# Substitutions in a minibinder against a phage helix-turn-helix protein

The starting design was a helical minibinder of 94 residues, lying with its fourth and fifth helices against a helix-turn-helix domain containing protein from an uncultured Caudovirales phage. Nothing was assayed: the structures and all effects on binding were predicted by a model.

Target sequence: MSSEIKAMNLPRQQAKLYAALASGTDVLIDDLFRILMDREPPKTAQQHLGPYIVKLNRRLQTHGMVVSPGALKRTYALKKLQVQK

Starting design: MEDIDFDWLDRLLKEYVKDPADARRLIEIAREVSEGRSPSEAFRLFYRRVREDPSFSRETKRGAYTAFGIALAKFIEDEDELEEFLRLYEEILS

Modelled complex:
Amino acid sequence: MSSEIKAMNLPRQQAKLYAALASGTDVLIDDLFRILMDREPPKTAQQHLGPYIVKLNRRLQTHGMVVSPGALKRTYALKKLQVQK
Amino acid sequence: MEDIDFDWLDRLLKEYVKDPADARRLIEIAREVSEGRSPSEAFRLFYRRVREDPSFSRETKRGAYTAFGIALAKFIEDEDELEEFLRLYEEILS
């Protein structure tokens, strides 16, 4: 468990998602679903992940990070927030 | 529970619901069901009201559940409450 996860005080499910995305590479939605739900992803896996991604992003926002669609289709990637608004 | 961001819900509904008039009606239903209720109670009532309305297409109904579920989940702070809500969300989307 990285010190980053402990410093953010992430609940278990959010910590699982963060750990899978922490490398910053594109991660398939189906892989994220398997990690979080421990079952085969349905075709609607992205819709199922919606609330989980939103809750994680609420925590990540205060640490200058966001999970958003990756460059590859049907992926998410962890990114650093660079735009000030 | 009055902390739902209805401006954000409007943007979510535009993403998932094609007809703007339907999106407007869905926001009104979301406001009504949210008042004085927990997120799980609001979501159950929303599901019932939307499911039983024949004027919404199947695609609109699924989009509505997705958009409202995301909006509700964002503002649930209690972990046990969130877990209960997410179980309900998964059941309805299945």
């Amino acid at each position: 468990m990285s010190s980053e996860i402990k410093a953010m005080n992430l609940p278990r499910q959010q910590a699982k998602l963060y750990a899978a995305l922490a490398s910053g590479t594109d991660v398939l939605i189906d892989d994220l679903f398997r990690i979080l739900m421990d079952r085969e992803p349905p075709k609607t896996a992205q819709q199922h992940l919606g609330p989980y991604i939103v809750k994680l992003n609420r925590r990540l926002q205060t640490h200058g990070m966001v999970v958003s669609p990756g460059a590859l289709k049907r992926t998410y990637a962890l990114k650093k927030l660079q735009v000030q608004k | 529970m009055e902390d739902i961001d209805f401006d954000w819900l409007d943007r979510l509904l535009k993403e998932y619901v094609k007809d703007p008039a339907d999106a407007r009606r869905l926001i009104e239903i979301a406001r009504e069901v949210s008042e004085g209720r927990s997120p799980s109670e609001a979501f159950r009532l929303f599901y019932r009201r939307v499911r039983e309305d024949p004027s919404f297409s199947r695609e609109t109904k699924r989009g509505a559940y997705t958009a409202f579920g995301i909006a509700l989940a964002k503002f649930i702070e209690d972990e046990d409450e969130l877990e209960e809500f997410l179980r309900l969300y998964e059941e309805i989307l299945s």

The binder covered a helical stretch of the target from Q47 to R58. From helix 4, I70 rested on the target's G50, P51 and V54, while the backbone of binder residues 73, 74 and 76 hydrogen-bonded to target K55. From helix 5, L86 and Y89 met the target's P51, and E90 formed a salt bridge with its R39. All substitutions below were in the binder.

## 1. F75I

The prediction for F75I was that binding stayed flat. The phenylalanine, at the end of helix 4, had leaned on the target's R58, which isoleucine only grazed. The binder's E2 gained a salt bridge to that arginine, perhaps offsetting the loss. The starting design remained the running best.

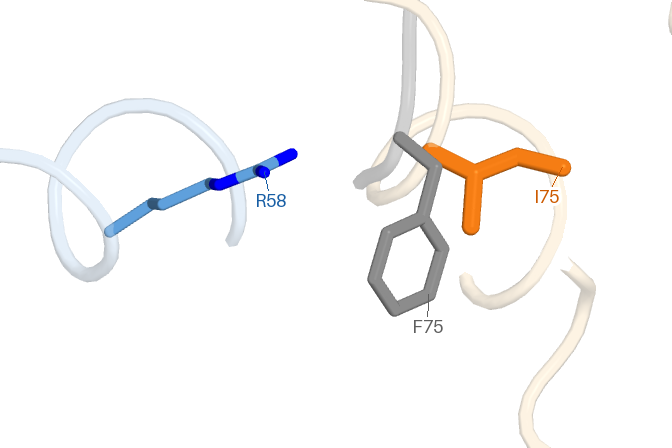
F75I beside target R58, with the old side chain in gray, the new one in orange and target residues in blue. Only one of the repeated predictions is pictured each time, with dashes for its possible hydrogen bonds; only those that persist from model to model count as bonds in the text.

## 2. E79Q and L86G

With E79Q and L86G, the variant was a weaker predicted binder than the running best. In helix 5, E79 had touched the target's P11, and L86 its P51 and Y52. The variant could not be placed reliably. Glycine removes a hydrophobic side chain and tends to loosen helices, but neither substitution was isolated.

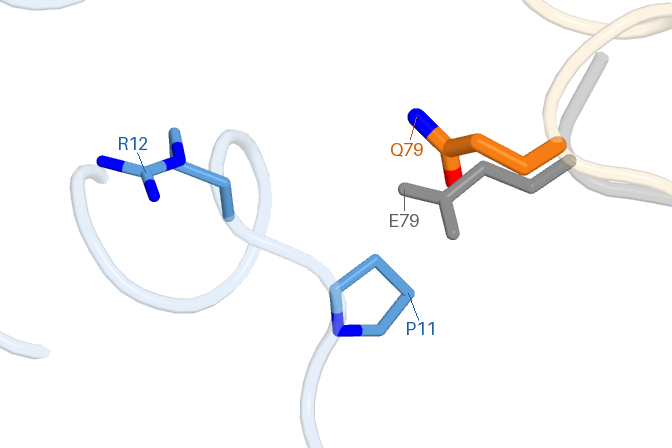
E79Q near target P11 and R12, with the variant laid onto the earlier pose.

## 3. L86A

L86A was modelled to bind about as tightly as the running best. The pose was different, however: alanine met the target's I5, whereas leucine had met P51 and Y52. The tie therefore did not show that leucine was dispensable in the original arrangement, and alanine was not kept.

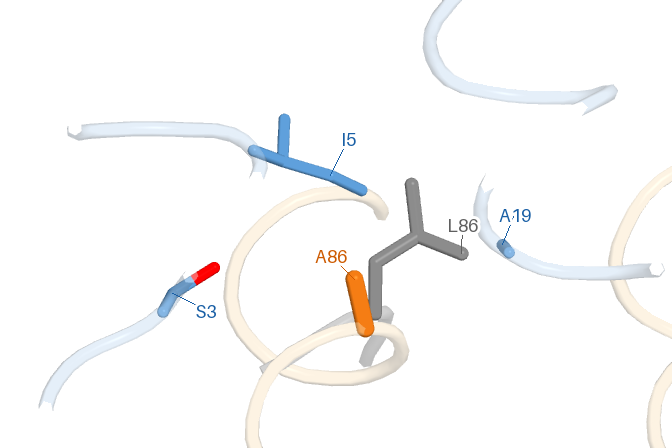
L86A near target S3, I5 and A19, with the old binder laid onto the new pose.

## 4. T66N

For T66N, predicted binding went down. Threonine in helix 4 had rested against the target's Q47, and with asparagine no dependable pose emerged. That contact may have relied on threonine's methyl group, which the more polar asparagine lacks.

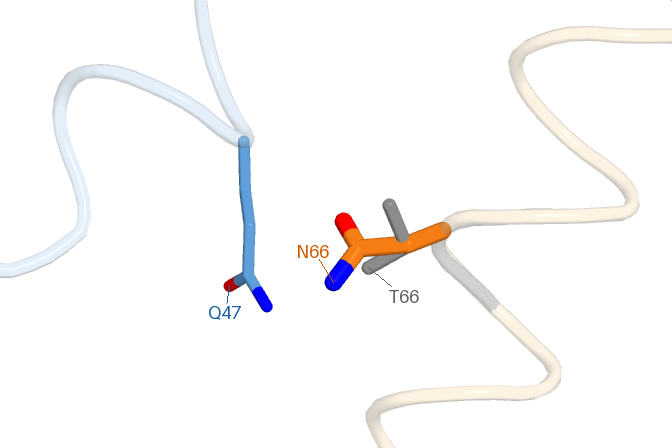
T66N beside target Q47, with the variant laid onto the earlier pose.

## 5. L86F

The L86F variant was computed to be a weaker binder, and its placement was uncertain. Phenylalanine kept the position hydrophobic, but a rigid ring may have fitted less well than leucine against the target's P51 and Y52.

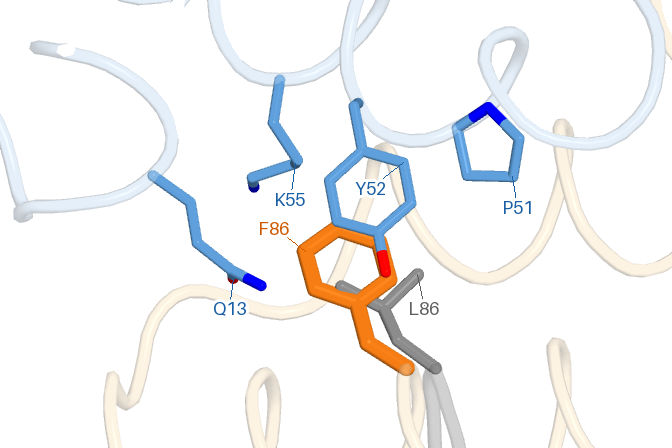
L86F among target Q13, P51, Y52 and K55.

## 6. E77D, Y89Q and E90I

Together, E77D, Y89Q and E90I gave a looser predicted binder than the running best. E77, in a loop, had paired with the target's R58. Y89 had lain against target H48 and P51 and hydrogen-bonded to the Q47 backbone, while E90 had engaged M37, R39 and H48. The variant had no well-defined pose. Losing both the ring and the carboxylate from helix 5 was a plausible cause, though the effects could not be separated.

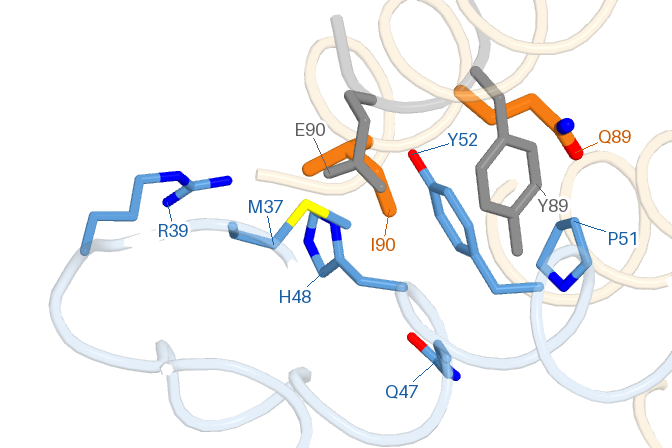
Y89Q and E90I near target M37, R39, Q47, H48, P51 and Y52, with the variant laid onto the earlier pose.

## 7. W8F

For W8F, computed binding was essentially level. Either ring reached from helix 1 to the target's V54, so the smaller one apparently sufficed. The binder's K74 also gained a packing contact with target R58, but the starting design stayed in place.

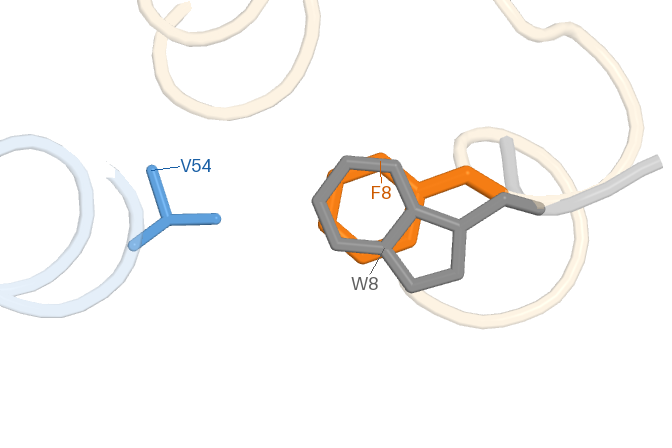
W8F against target V54.

## 8. Y16W and K74D

The variant with Y16W and K74D was a stronger predicted binder and became the running best. In helix 1, tyrosine had only brushed the target's Q47, whereas the larger tryptophan lay against both Q46 and Q47. In helix 4, D74 preserved the contact with target V54 and the backbone hydrogen bond to K55. It traded a backbone bond to R58 for a salt bridge, while the binder's E77 lost its own bridge to that arginine. Broader packing and an acid in place of a lysine on this basic patch could both have helped.

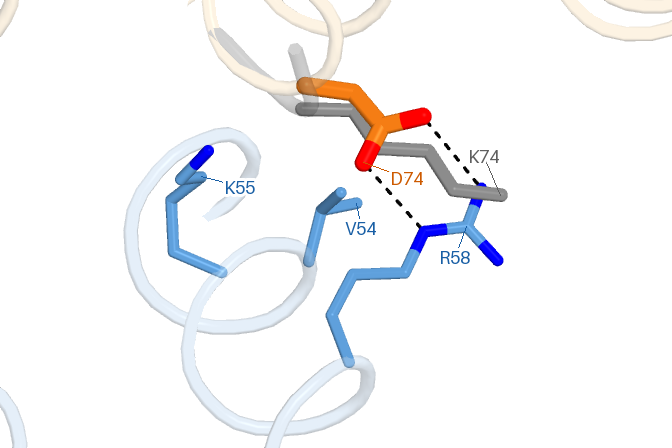
K74D beside target V54, K55 and R58.

## 9. I70T, E79R and L86Q

Combining I70T, E79R and L86Q produced a far looser binder in the model, with no trustworthy pose. I70 and L86 had covered the target's G50, P51, Y52 and V54 between them, while E79 had by then been only skimming P11. Making two central hydrophobic residues polar was the likely cost, although the added arginine might also have contributed.

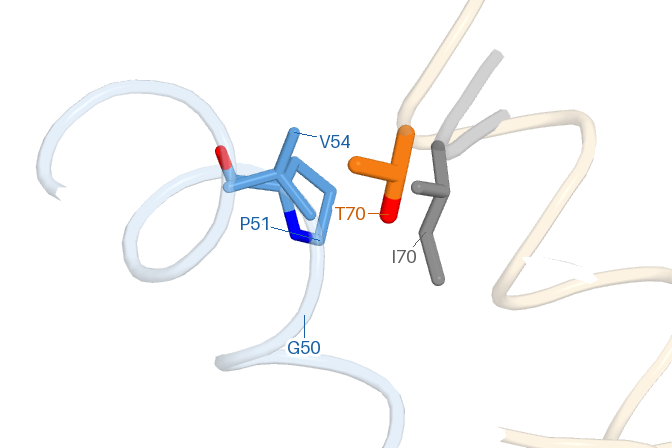
I70T over target G50, P51 and V54.

## 10. W8F

When W8F was applied to the design carrying W16 and D74, predicted binding went up, and the substitution was kept. Phenylalanine met the target's V54 just as tryptophan had. The contacts did not explain why a change that was neutral in variant 7 helped here, but the background evidently mattered.

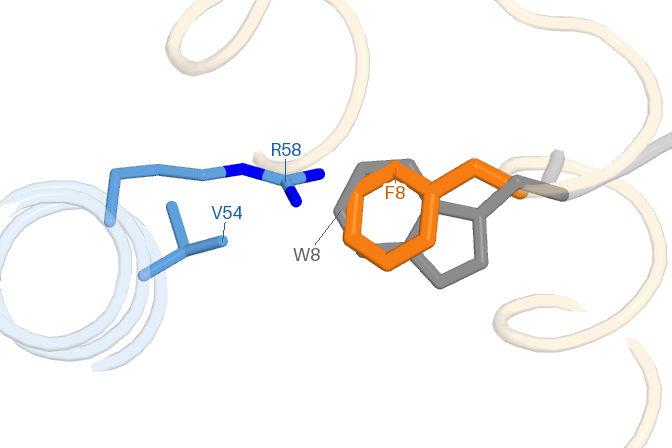
W8F near target V54 and R58.

## 11. L86F

On this running best, L86F was a weaker predicted binder. This time the ring could be seen against the target's P51 and Y52, the same partners leucine had. Together with variant 5, that suggested that shape mattered here beyond hydrophobicity.

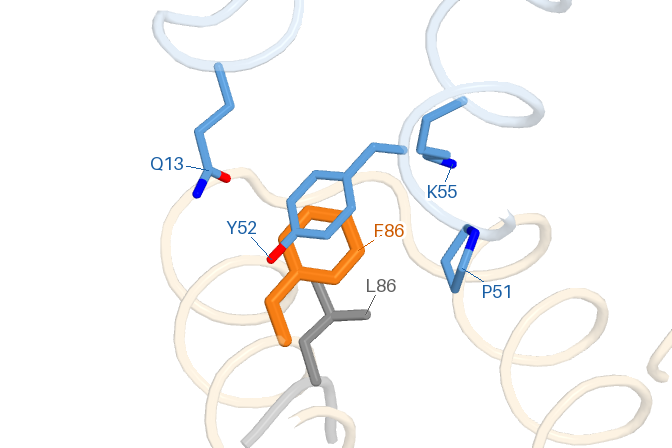
L86F beside target Q13, P51, Y52 and K55.

## 12. E83Q

E83Q gave a tighter modelled binder and became the running best. The glutamate in helix 5 had no lasting partner on the target, whereas glutamine hydrogen-bonded to the target's Q13. An amide can donate as well as accept hydrogen bonds, and this new pairing probably accounted for the gain.

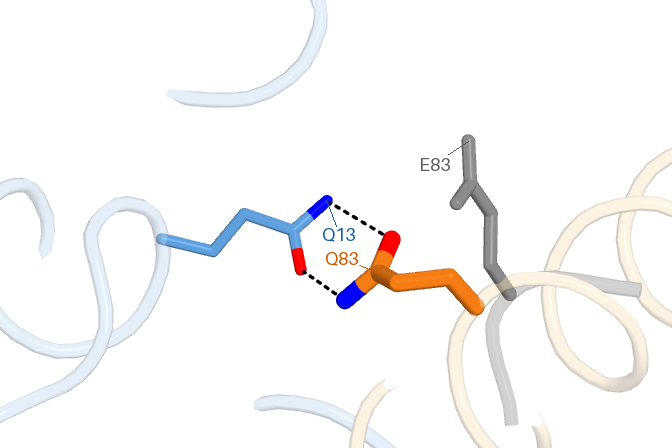
E83Q beside target Q13.

## 13. Y47H, R62L and E77D

For Y47H, R62L and E77D together, predicted binding rose, and all three were carried forward. Binder positions 47, in helix 3, and 77 made no persistent contact with the target before or after. In helix 4, leucine took over arginine's contacts with the target's T44 and Q47. It may have supplied that packing without bringing a positive charge to a basic target, but its share of the gain was not isolated.

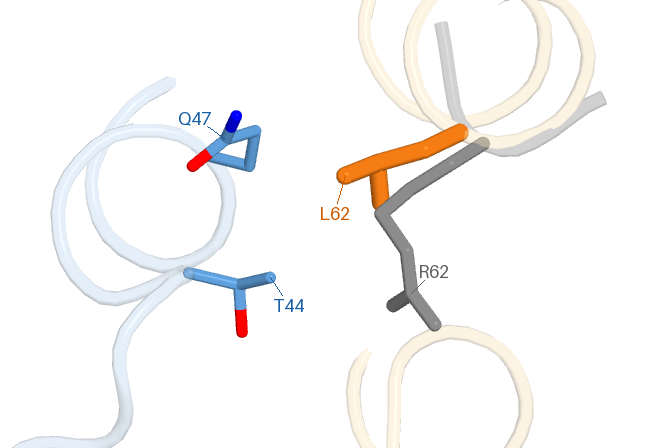
R62L against target T44 and Q47.

## 14. L82Y

L82Y made a much weaker predicted binder, one the model could not dock with any certainty. Leucine in helix 5 had lain against the target's K55, the residue that also hydrogen-bonded to the binder's backbone. A bulky ring may have crowded that arrangement.

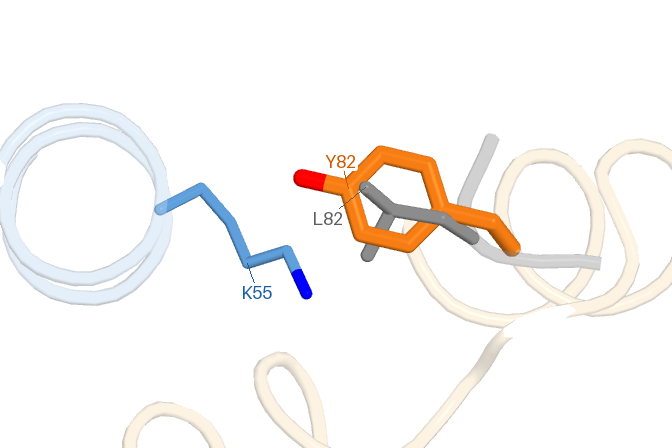
L82Y beside target K55, with the variant laid onto the earlier pose.

## 15. E79K, L82F and L93R

With E79K, L82F and L93R, the variant was expected to bind far more loosely than the running best, and its pose was unresolved. E79 had been marginal at the target's P11, but L82 had supported target K55, and L93 had covered Q47 and H48. The ring at 82 echoed variant 14, while the added positive charges could also have been unwelcome.

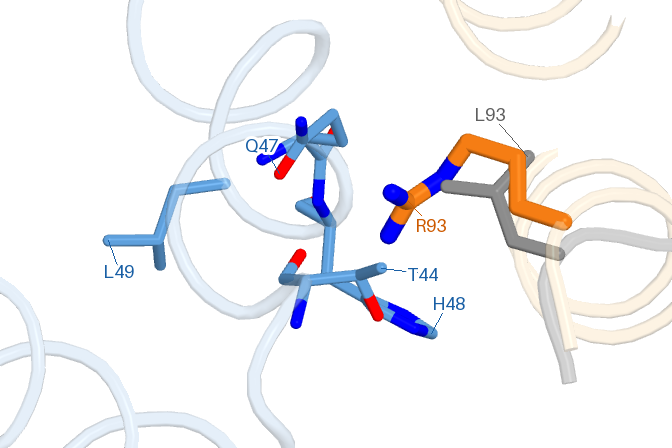
L93R near target T44, Q47, H48 and L49, with the variant laid onto the earlier pose.

## 16. K18A and T60D

For K18A and T60D, computed binding fell. Neither position, one in a loop and the other in helix 4, engaged the target consistently in either form, so the contacts offered no explanation.

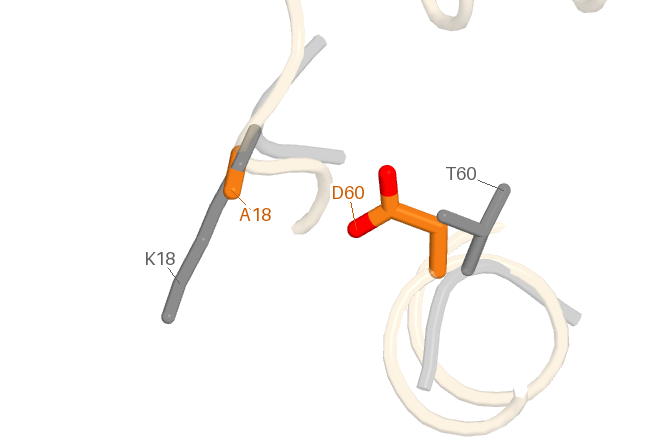
K18A and T60D, with no target residue close enough to be drawn.

## 17. L86V

The L86V variant was a far weaker binder in the prediction. Valine kept the target's Y52 but lost P51, and the pose shifted. The binder's I70 also left P51, Q83 lost its hydrogen bond to target Q13, and Y89 came off target H48. Leucine's reach seemed to hold the original pose, which would also fit the relocation seen with alanine.

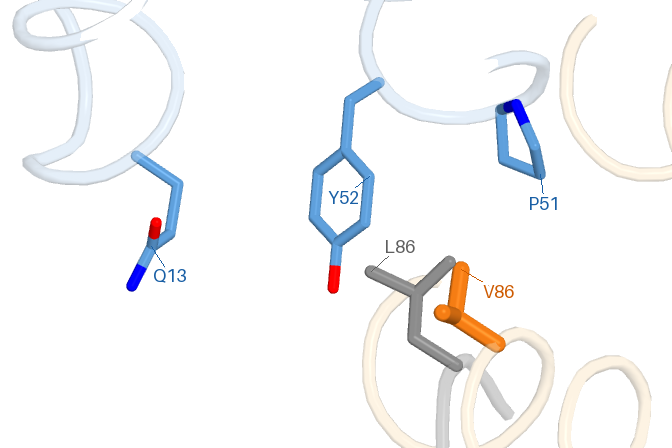
L86V near target Q13, P51 and Y52.

## 18. E52A

E52A was predicted to bind about as tightly as the running best and was not kept. In keeping with that, neither glutamate nor alanine at this helix 3 position had a regular partner on the target.

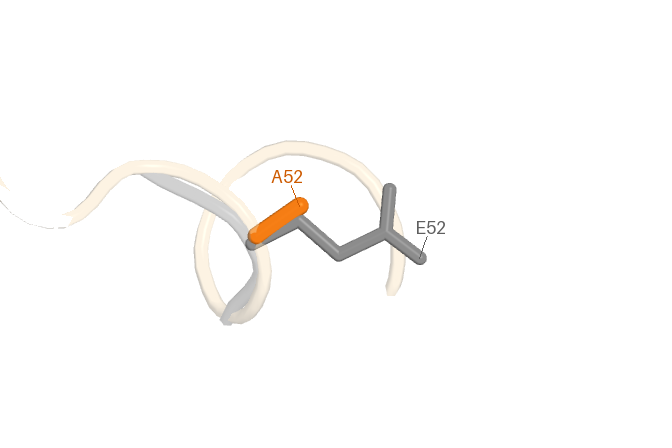
E52A, with no target residue near enough to be shown.

## 19. W16Y, L62R and Q83E

When W16Y, L62R and Q83E restored three starting residues, predicted binding dropped sharply. Position 16 lost the target's Q46 and Q47, and position 83 lost its hydrogen bond to Q13, while R62 still met T44 and Q47. This supported the value of the three replaced residues as a group, though only Q83 had been tested alone.

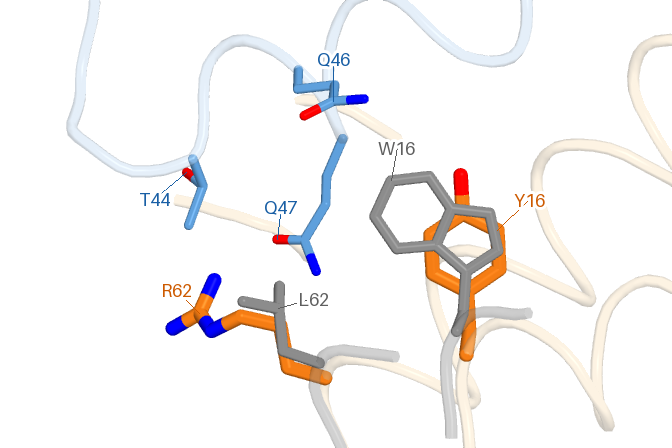
L62R and W16Y near target T44, Q46 and Q47.

## The final design

The best design overall was variant 13, carrying W8F, Y16W, Y47H, R62L, K74D, E77D and E83Q. It was predicted to bind far better than the start, and its interface was modelled with confidence.

Final design: MEDIDFDFLDRLLKEWVKDPADARRLIEIAREVSEGRSPSEAFRLFHRRVREDPSFSRETKLGAYTAFGIALADFIDDEDELQEFLRLYEEILS

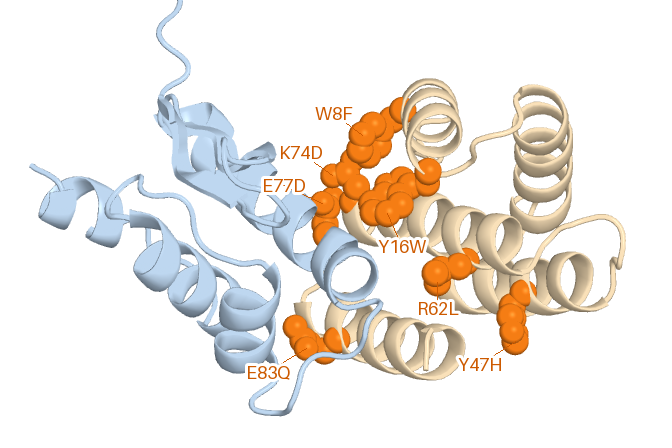
The whole final complex, with the target in pale blue, the binder in pale orange and the side chains that differ from the start as orange spheres.

## What this target wants from a binder

The predictions favored a closely fitted hydrophobic cover over the target's G50, P51, Y52 and V54, supplied by binder F8, I70, A73, L86 and Y89. Position 86 needed leucine: phenylalanine and valine weakened predicted binding, and alanine tied only in another pose. Leucine was also preferred at 82, beside target K55 and its hydrogen bonds to the binder's backbone.

Around the target's T44, Q46, Q47 and H48, the best model used largely nonpolar packing from binder W16, L62, T66 and L93. Its polar partners were acids at 74 and 90, facing target R58 and R39, and an amide at 83, facing Q13. Of these residues, only T66 and Q83 had support from single substitutions.

The predictions argued against rings at 82 or 86 and asparagine at 66. Less directly, since the changes came in groups, they disfavored polar replacements in the hydrophobic center, stripping Y89 and E90, and adding positive charge to helix 5.